The target is a bacterial protein of the MoaD/ThiS family, a group of small sulfur carriers. The site combines an acidic helix, a neighbouring strand and loops, and a patch of hydrophobic side chains.

Target sequence: MKVKVRLFGTLGKKFPDHDPLNGFEVEIPKDAGVNDLIDQLDIPKSKIGLVSVQGCMVKADKTLKQGDYIRIYRPIFGG

Starting nanobody: DVQLVESGGGLVQPGGSLRLSCAASESISDKYSMAWYRQGPGEQRELVAVIYSSGRPLYADSVKGRFTISRDNAKNMVYLLMSNLRPEDTAVYYCNRGVFGPWGQGTQVTVSS

Modelled complex:
Amino acid sequence: MKVKVRLFGTLGKKFPDHDPLNGFEVEIPKDAGVNDLIDQLDIPKSKIGLVSVQGCMVKADKTLKQGDYIRIYRPIFGG
Amino acid sequence: DVQLVESGGGLVQPGGSLRLSCAASESISDKYSMAWYRQGPGEQRELVAVIYSSGRPLYADSVKGRFTISRDNAKNMVYLLMSNLRPEDTAVYYCNRGVFGPWGQGTQVTVSS
Repeated sequence: MKVKVRLFGTLGKKFPDHDPLNGFEVEIPKDAGVNDLIDQLDIPKSKIGLVSVQGCMVKADKTLKQGDYIRIYRPIFGG
Repeated sequence: DVQLVESGGGLVQPGGSLRLSCAASESISDKYSMAWYRQGPGEQRELVAVIYSSGRPLYADSVKGRFTISRDNAKNMVYLLMSNLRPEDTAVYYCNRGVFGPWGQGTQVTVSS
């Protein structure tokens, strides 16, 4: 299945196909969750603050659906 | 850069089995999720299976219950055991790190009577 991922701040810099305004499309298996997505993106959990799915903040164990729009933010600690 | 080499493809009859291998040039075993993709004639590349850094596997619905992804961390190898093969499984199979990266040449699997 495919989801849209928007990475904020410097998180998106490692992905050439990531558009800062529109994000990029990511293919994940059916029944994959937020933790599975983060693992596939190879982003250290220490660099991730909040995650939203369809505009709602979620826990990392949230299961994703086809066409979900995920936003991933850096921690506000100044990192 | 990490180089990934797919092997183990071939011609097989329907109902048969094959084991694909993905050899990595560097240690990547438990640091990354690894995935198998396939592309049939005139089709878009599609995800087949992922093995996460935790060792948890997930599969596309089209192959669930027939294919098994695994890894051998000591050998820097990822495997795809394909069972009960169907003509629809005919494709070039690619392994890849995570969701992006350069694609290798792949290994051809042909399922034909």

Residues are numbered sequentially along each chain, not by an antibody scheme. Every structure and every statement about binding here comes from computation, and nothing has been measured.

At the start, the nanobody's CDR2 faces the target's helix at Asp36, Asp39 and Gln40, while CDR3 reaches the target's Phe15, Phe24, Val26 and Leu41. Each round mutates the working design, the best so far, and is compared with it.

## Round 1: Y52W

Y52W is predicted to impair binding severely. In CDR2, Tyr52 lies against the target's Asp36, Asp39 and Gln40 and hydrogen-bonds to Gln40. Tryptophan is bulkier and lacks the hydroxyl, so it may fit this polar surface poorly. The variant finds no reliable placement.

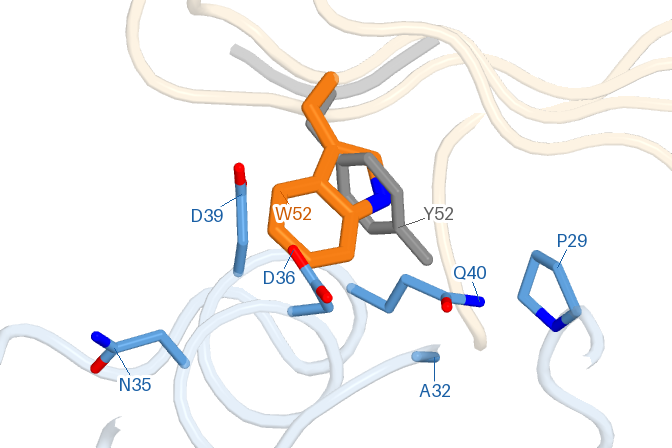
Y52W overlaid on the earlier pose near target Asp36, Asp39 and Gln40, with the old side chain gray, the new one orange and target residues blue. Each close-up shows one of several predicted models, with close polar atoms joined by dashes; the discussion ignores those that don't recur across predictions.

## Round 2: Y32N+Y52K

With Y32N+Y52K, predicted affinity decreases sharply. Tyr32 in CDR1 rests on the target's Asp42, so both mutations remove a contacting ring. Lysine might seem suited to the acidic helix, yet no convincing complex forms. The two effects cannot be separated.

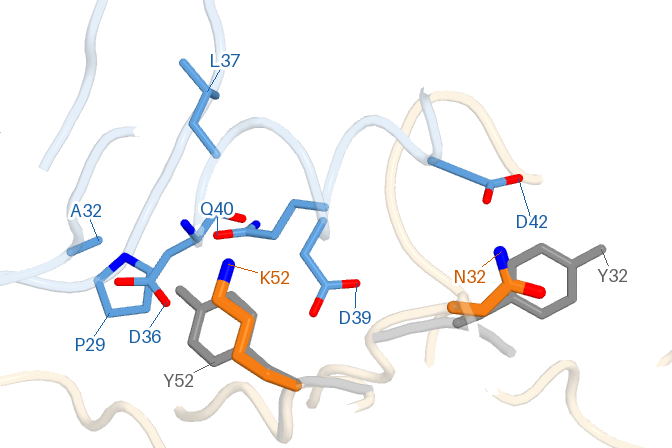
Y32N+Y52K overlaid on the earlier pose near target Asp36, Asp39, Gln40 and Asp42.

## Round 3: S33K+F100M

S33K+F100M scores far below the working design. Ser33 in CDR1 sits against the target's Gln40, and Phe100 in CDR3 against its Phe15 and Phe24. Lysine may crowd the first spot, or flexible methionine may fill the second poorly, but the pose is too uncertain to tell.

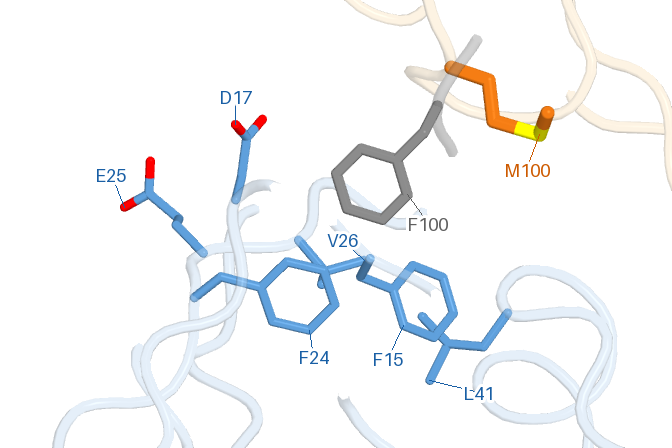
F100M overlaid on the earlier pose near target Phe15, Phe24, Val26 and Leu41.

## Round 4: Y52I

Y52I makes the modelled interaction much weaker, leaving no dependable pose. Branched isoleucine offers the target's helix neither a flat ring nor a hydrogen bond. With tryptophan also disfavored, the position seems to need tyrosine's particular shape and polarity.

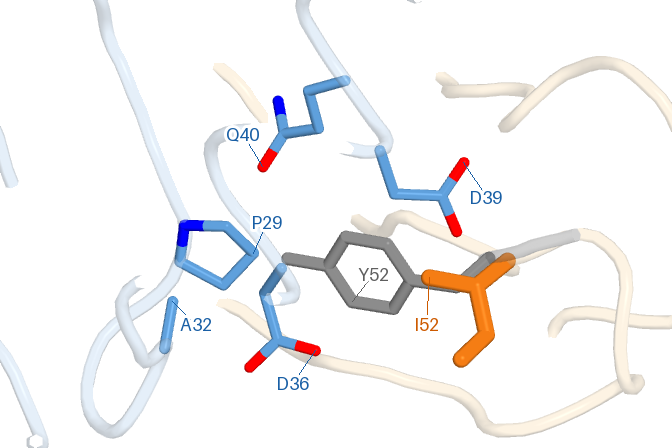
Y52I overlaid on the earlier pose near target Asp36, Asp39 and Gln40.

## Round 5: F100L

After F100L, predicted binding is essentially unchanged. Leucine keeps the contact with the target's Phe15 but loses Phe24, suggesting that an aromatic ring is not essential here. The working design retains Phe100.

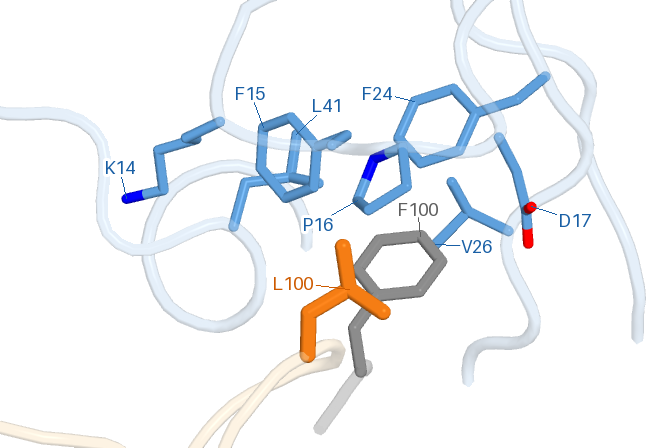
F100L near target Phe15 and Phe24.

## Round 6: S53T+S54G

S53T+S54G is predicted to improve binding. In CDR2, Thr53 preserves serine's backbone and side-chain hydrogen bonds to the target's Asp39 and adds packing against it, plausibly through its extra methyl group. Ser54 only grazed Asp39, and glycine makes no lasting contact. Either change could contribute, and both are carried forward.

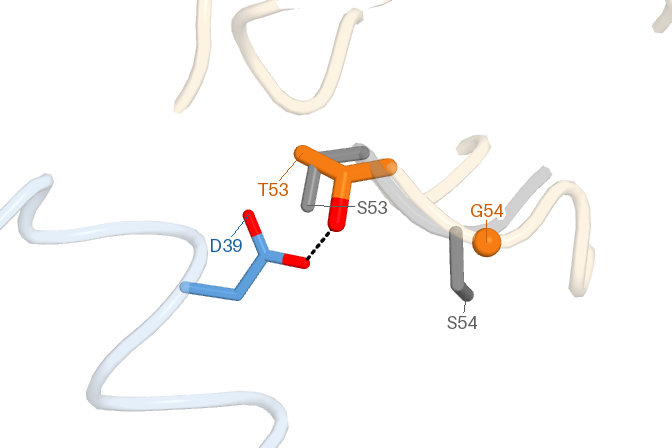
S53T+S54G beside target Asp39.

## Round 7: V99Q

With V99Q, predicted affinity increases. Val99 in CDR3 touches the target's Val26, Gln40 and Leu41 and shares a backbone hydrogen bond with Gln40. Glutamine keeps only the Val26 contact but hydrogen-bonds to the backbone of the target's Glu25 and Glu27, while the binder's Phe100 also gains contact with Val26. The longer amide side chain appears well suited to this strand's exposed backbone. Gln99 joins the working design.

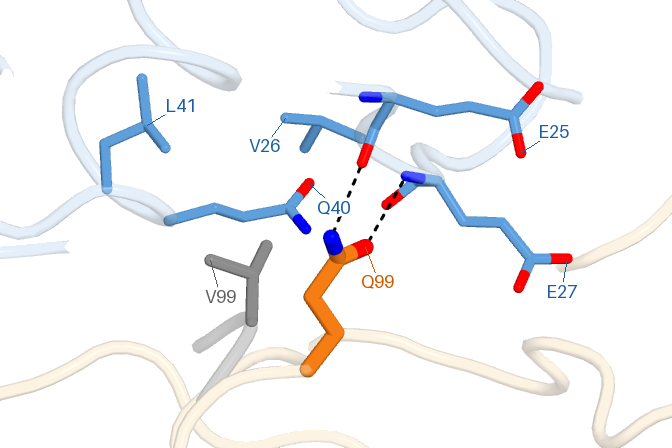
V99Q near target Glu25, Val26, Glu27, Gln40 and Leu41.

## Round 8: Q99T+F100I

Predicted binding is greatly reduced by Q99T+F100I, and the nanobody has no clear placement. Threonine is probably too short to reproduce Gln99's bonds to the target strand. Isoleucine may also fit poorly where Phe100 meets the target's Phe15, Phe24, Val26 and Leu41.

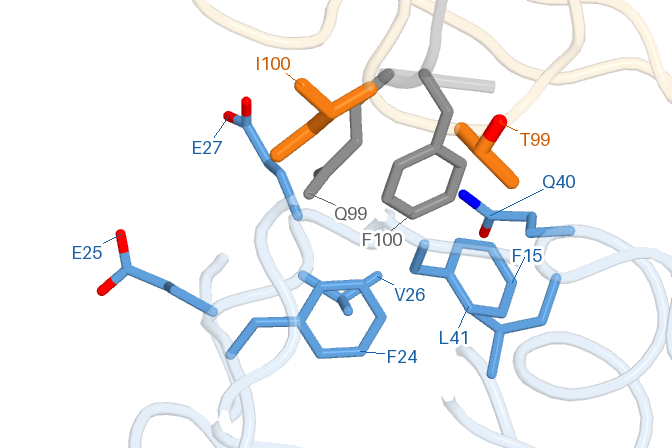
Q99T+F100I overlaid on the earlier pose near target Phe15, Phe24, Glu25, Val26 and Glu27.

## Round 9: S33G+F100M

The modelled interaction gets far weaker with S33G+F100M. Ser33 now only brushes the target's Asp39 and Gln40, but glycine could loosen CDR1, while methionine removes the ring from the hydrophobic patch. No trustworthy pose emerges. Both variants containing F100M fare badly, though neither isolates it.

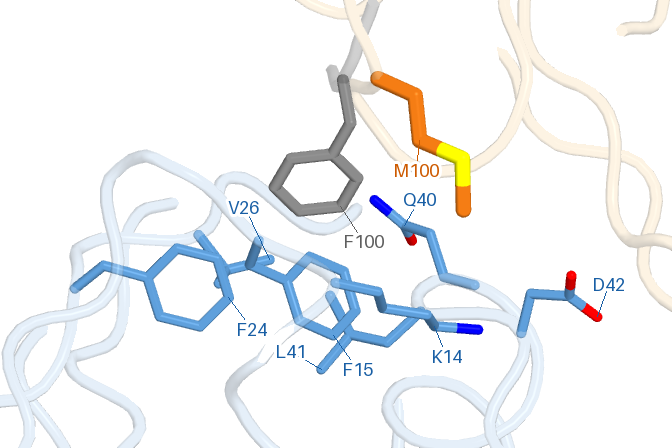
F100M near target Phe15, Phe24, Val26 and Leu41.

## Round 10: G54Y+P57I

G54Y+P57I scores above the working design. Where glycine made no steady contact, Tyr54 lies against the target's Asp39 and hydrogen-bonds to the Asp36 side chain and the backbone of Asn35 and Asp36. Position 57, also in CDR2, has no steady target contact before or after.

The interface shifts too. The target's Gln40 loses the binder's Val50 and Tyr52 but gains Gly98 and Phe100, and the binder's Arg56 now packs against Asp36. Tyr54 is the more visible explanation, although Ile57 could help shape the loop. Both mutations are kept.

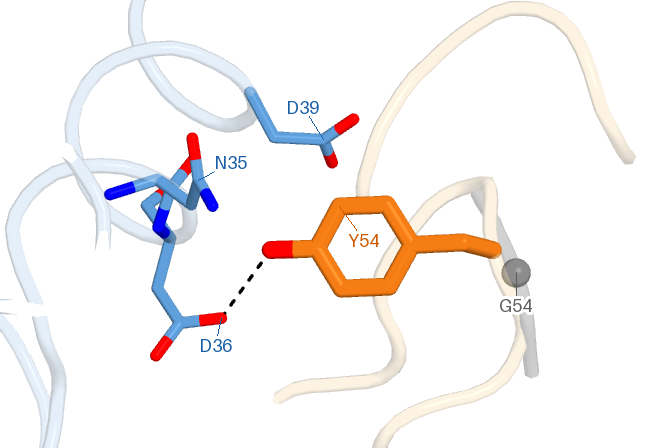
G54Y beside target Asn35, Asp36 and Asp39.

## Round 11: Y32H+G98D

Y32H+G98D is predicted to impair binding heavily, with no credible complex. Histidine shrinks the ring resting on the target's Asp42. In CDR3, Gly98 hydrogen-bonds through its backbone to the target's Gln40, and aspartate may bring unwanted bulk and negative charge near the acidic helix.

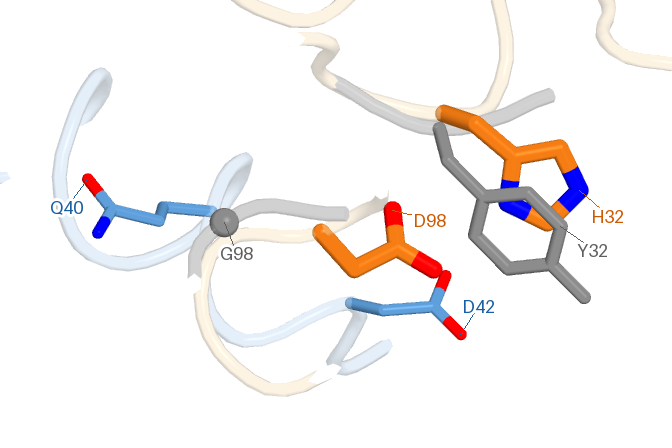
Y32H+G98D overlaid on the earlier pose near target Gln40 and Asp42.

## Round 12: Y32D+Y52I

For Y32D+Y52I, predicted affinity decreases steeply and the pose is unresolved. Asp32 would put a negative charge beside the target's Asp42, while Ile52 removes the ring lying on its Asp36 and Asp39. Y52I alone was very damaging in round 4, so it may account for the result.

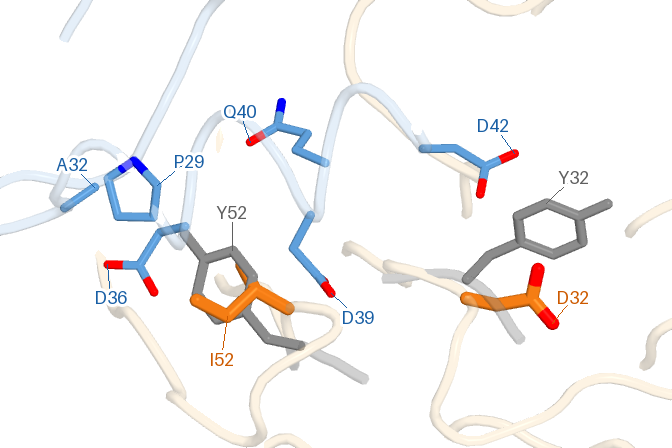
Y32D+Y52I overlaid on the earlier pose near target Asp36, Asp39 and Asp42.

## Round 13: R56A

R56A leaves the modelled interaction far weaker. Arg56 in CDR2 packs against the target's Asp36 and forms a salt bridge with it. Alanine has neither the reach nor the charge, and the complex can no longer be placed reliably. This single mutation suggests that the pairing is an anchor.

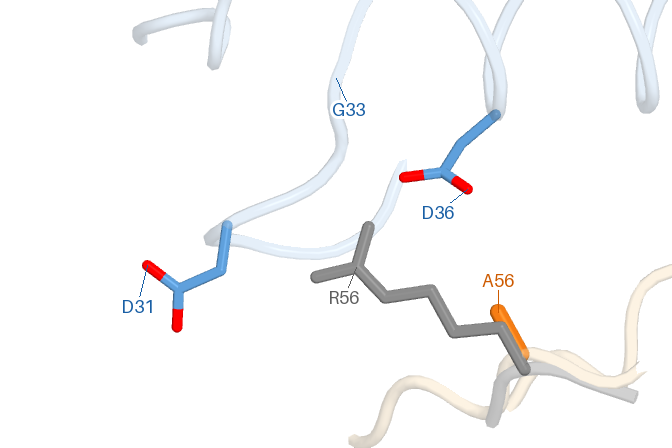
R56A overlaid on the earlier pose near target Asp31, Gly33 and Asp36.

## Round 14: S33T+Y54N

With S33T+Y54N, predicted binding is reduced. Thr33 makes more contact than serine, hydrogen-bonding to the target's Asp39 and Gln40. Asn54, however, loses tyrosine's bonds to the target's Asn35 and Asp36 and hardly reaches Asp39. That loss may outweigh the new bonds, and the working design stays as it is.

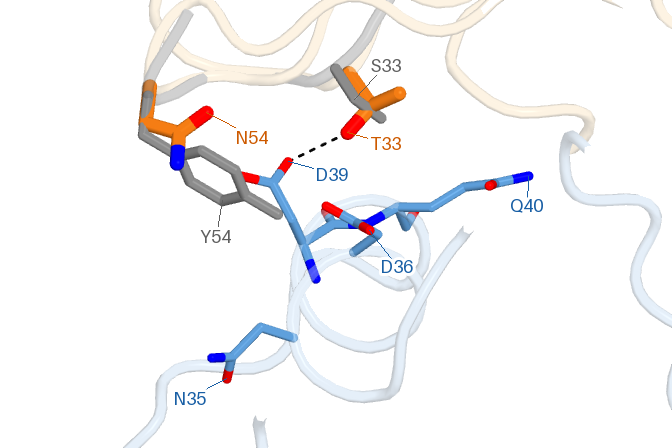
S33T+Y54N near target Asn35, Asp36, Asp39 and Gln40.

## Round 15: R56N+Q99N

R56N+Q99N scores far below the working design and yields no settled pose. Neutral Asn56 cannot form the salt bridge to the target's Asp36. Asn99 keeps an amide but is one carbon shorter, perhaps too short for the backbone of the target's Glu25 and Glu27. Either loss could be responsible.

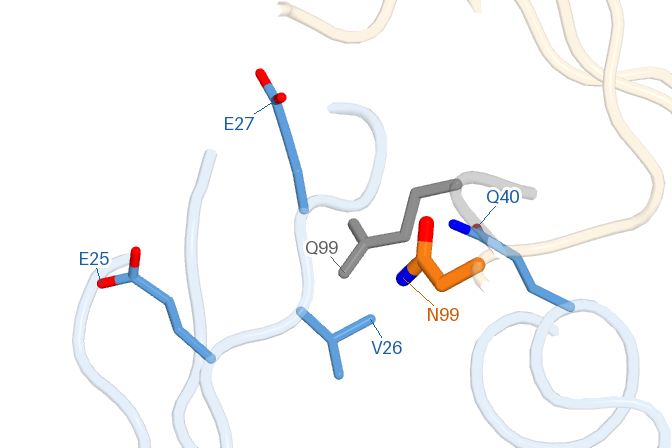
Q99N near target Glu25, Val26, Glu27 and Gln40.

## Round 16: T53H+L58F

T53H+L58F is predicted to weaken binding greatly. Histidine replaces the small hydroxyl side chain bonded to the target's Asp39, and phenylalanine enlarges the CDR2 leucine resting on its Pro29 and Ala32. Crowding at either spot is plausible, but the placement is too doubtful to confirm it.

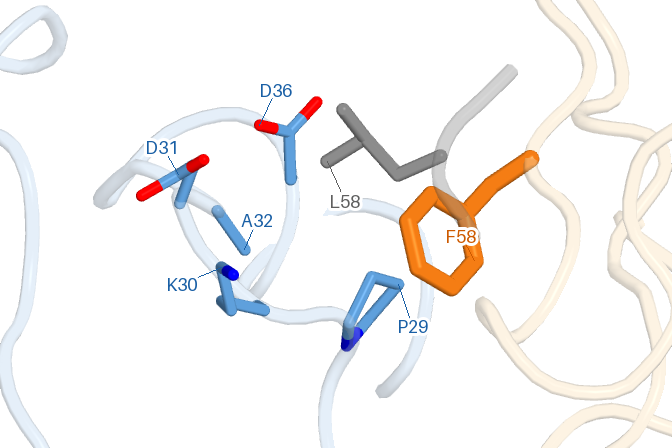
L58F near target Pro29, Ala32 and Asp36.

## The resulting design

The best design is the one from round 10, carrying S53T+S54Y+P57I+V99Q relative to the start. Its predicted binding is far stronger than the starting nanobody's, and its interface is modelled with confidence.

Final sequence: DVQLVESGGGLVQPGGSLRLSCAASESISDKYSMAWYRQGPGEQRELVAVIYTYGRILYADSVKGRFTISRDNAKNMVYLLMSNLRPEDTAVYYCNRGQFGPWGQGTQVTVSS

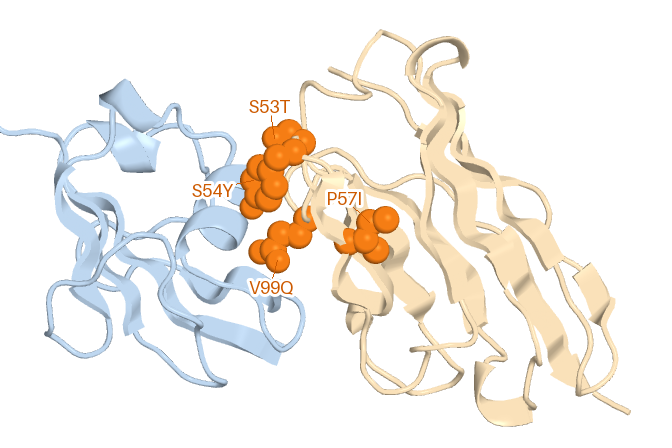
The whole final complex, with the target pale blue, the binder pale orange and side chains that differ from the start as orange spheres.

## What this target wants

Along the target's acidic helix, the predictions favor hydrogen-bond donors, flat rings and a well-placed positive charge: the binder's Tyr52 and Tyr54 against Asp36 and Asp39, a small hydroxyl residue such as Thr53 at Asp39, and Arg56 paired with Asp36. In CDR3, they favor Gln99 reaching the target's strand backbone and phenylalanine or, in the one background tried, leucine at position 100 for the hydrophobic patch.

The binder's Tyr32, Leu58 and Gly98 also look worth keeping, though they are only ever mutated in pairs. Framework residues Leu47, against the target's Glu27 to Pro29, and Asp61, paired with its Lys30, support the modelled interface but are untested.

The predictions argue most clearly against replacing Tyr52 or removing Arg56. With less certainty, they also disfavor shortening Tyr54 or Gln99, adding bulk at binder positions 53 and 58, and placing new negative charge near the target's aspartates.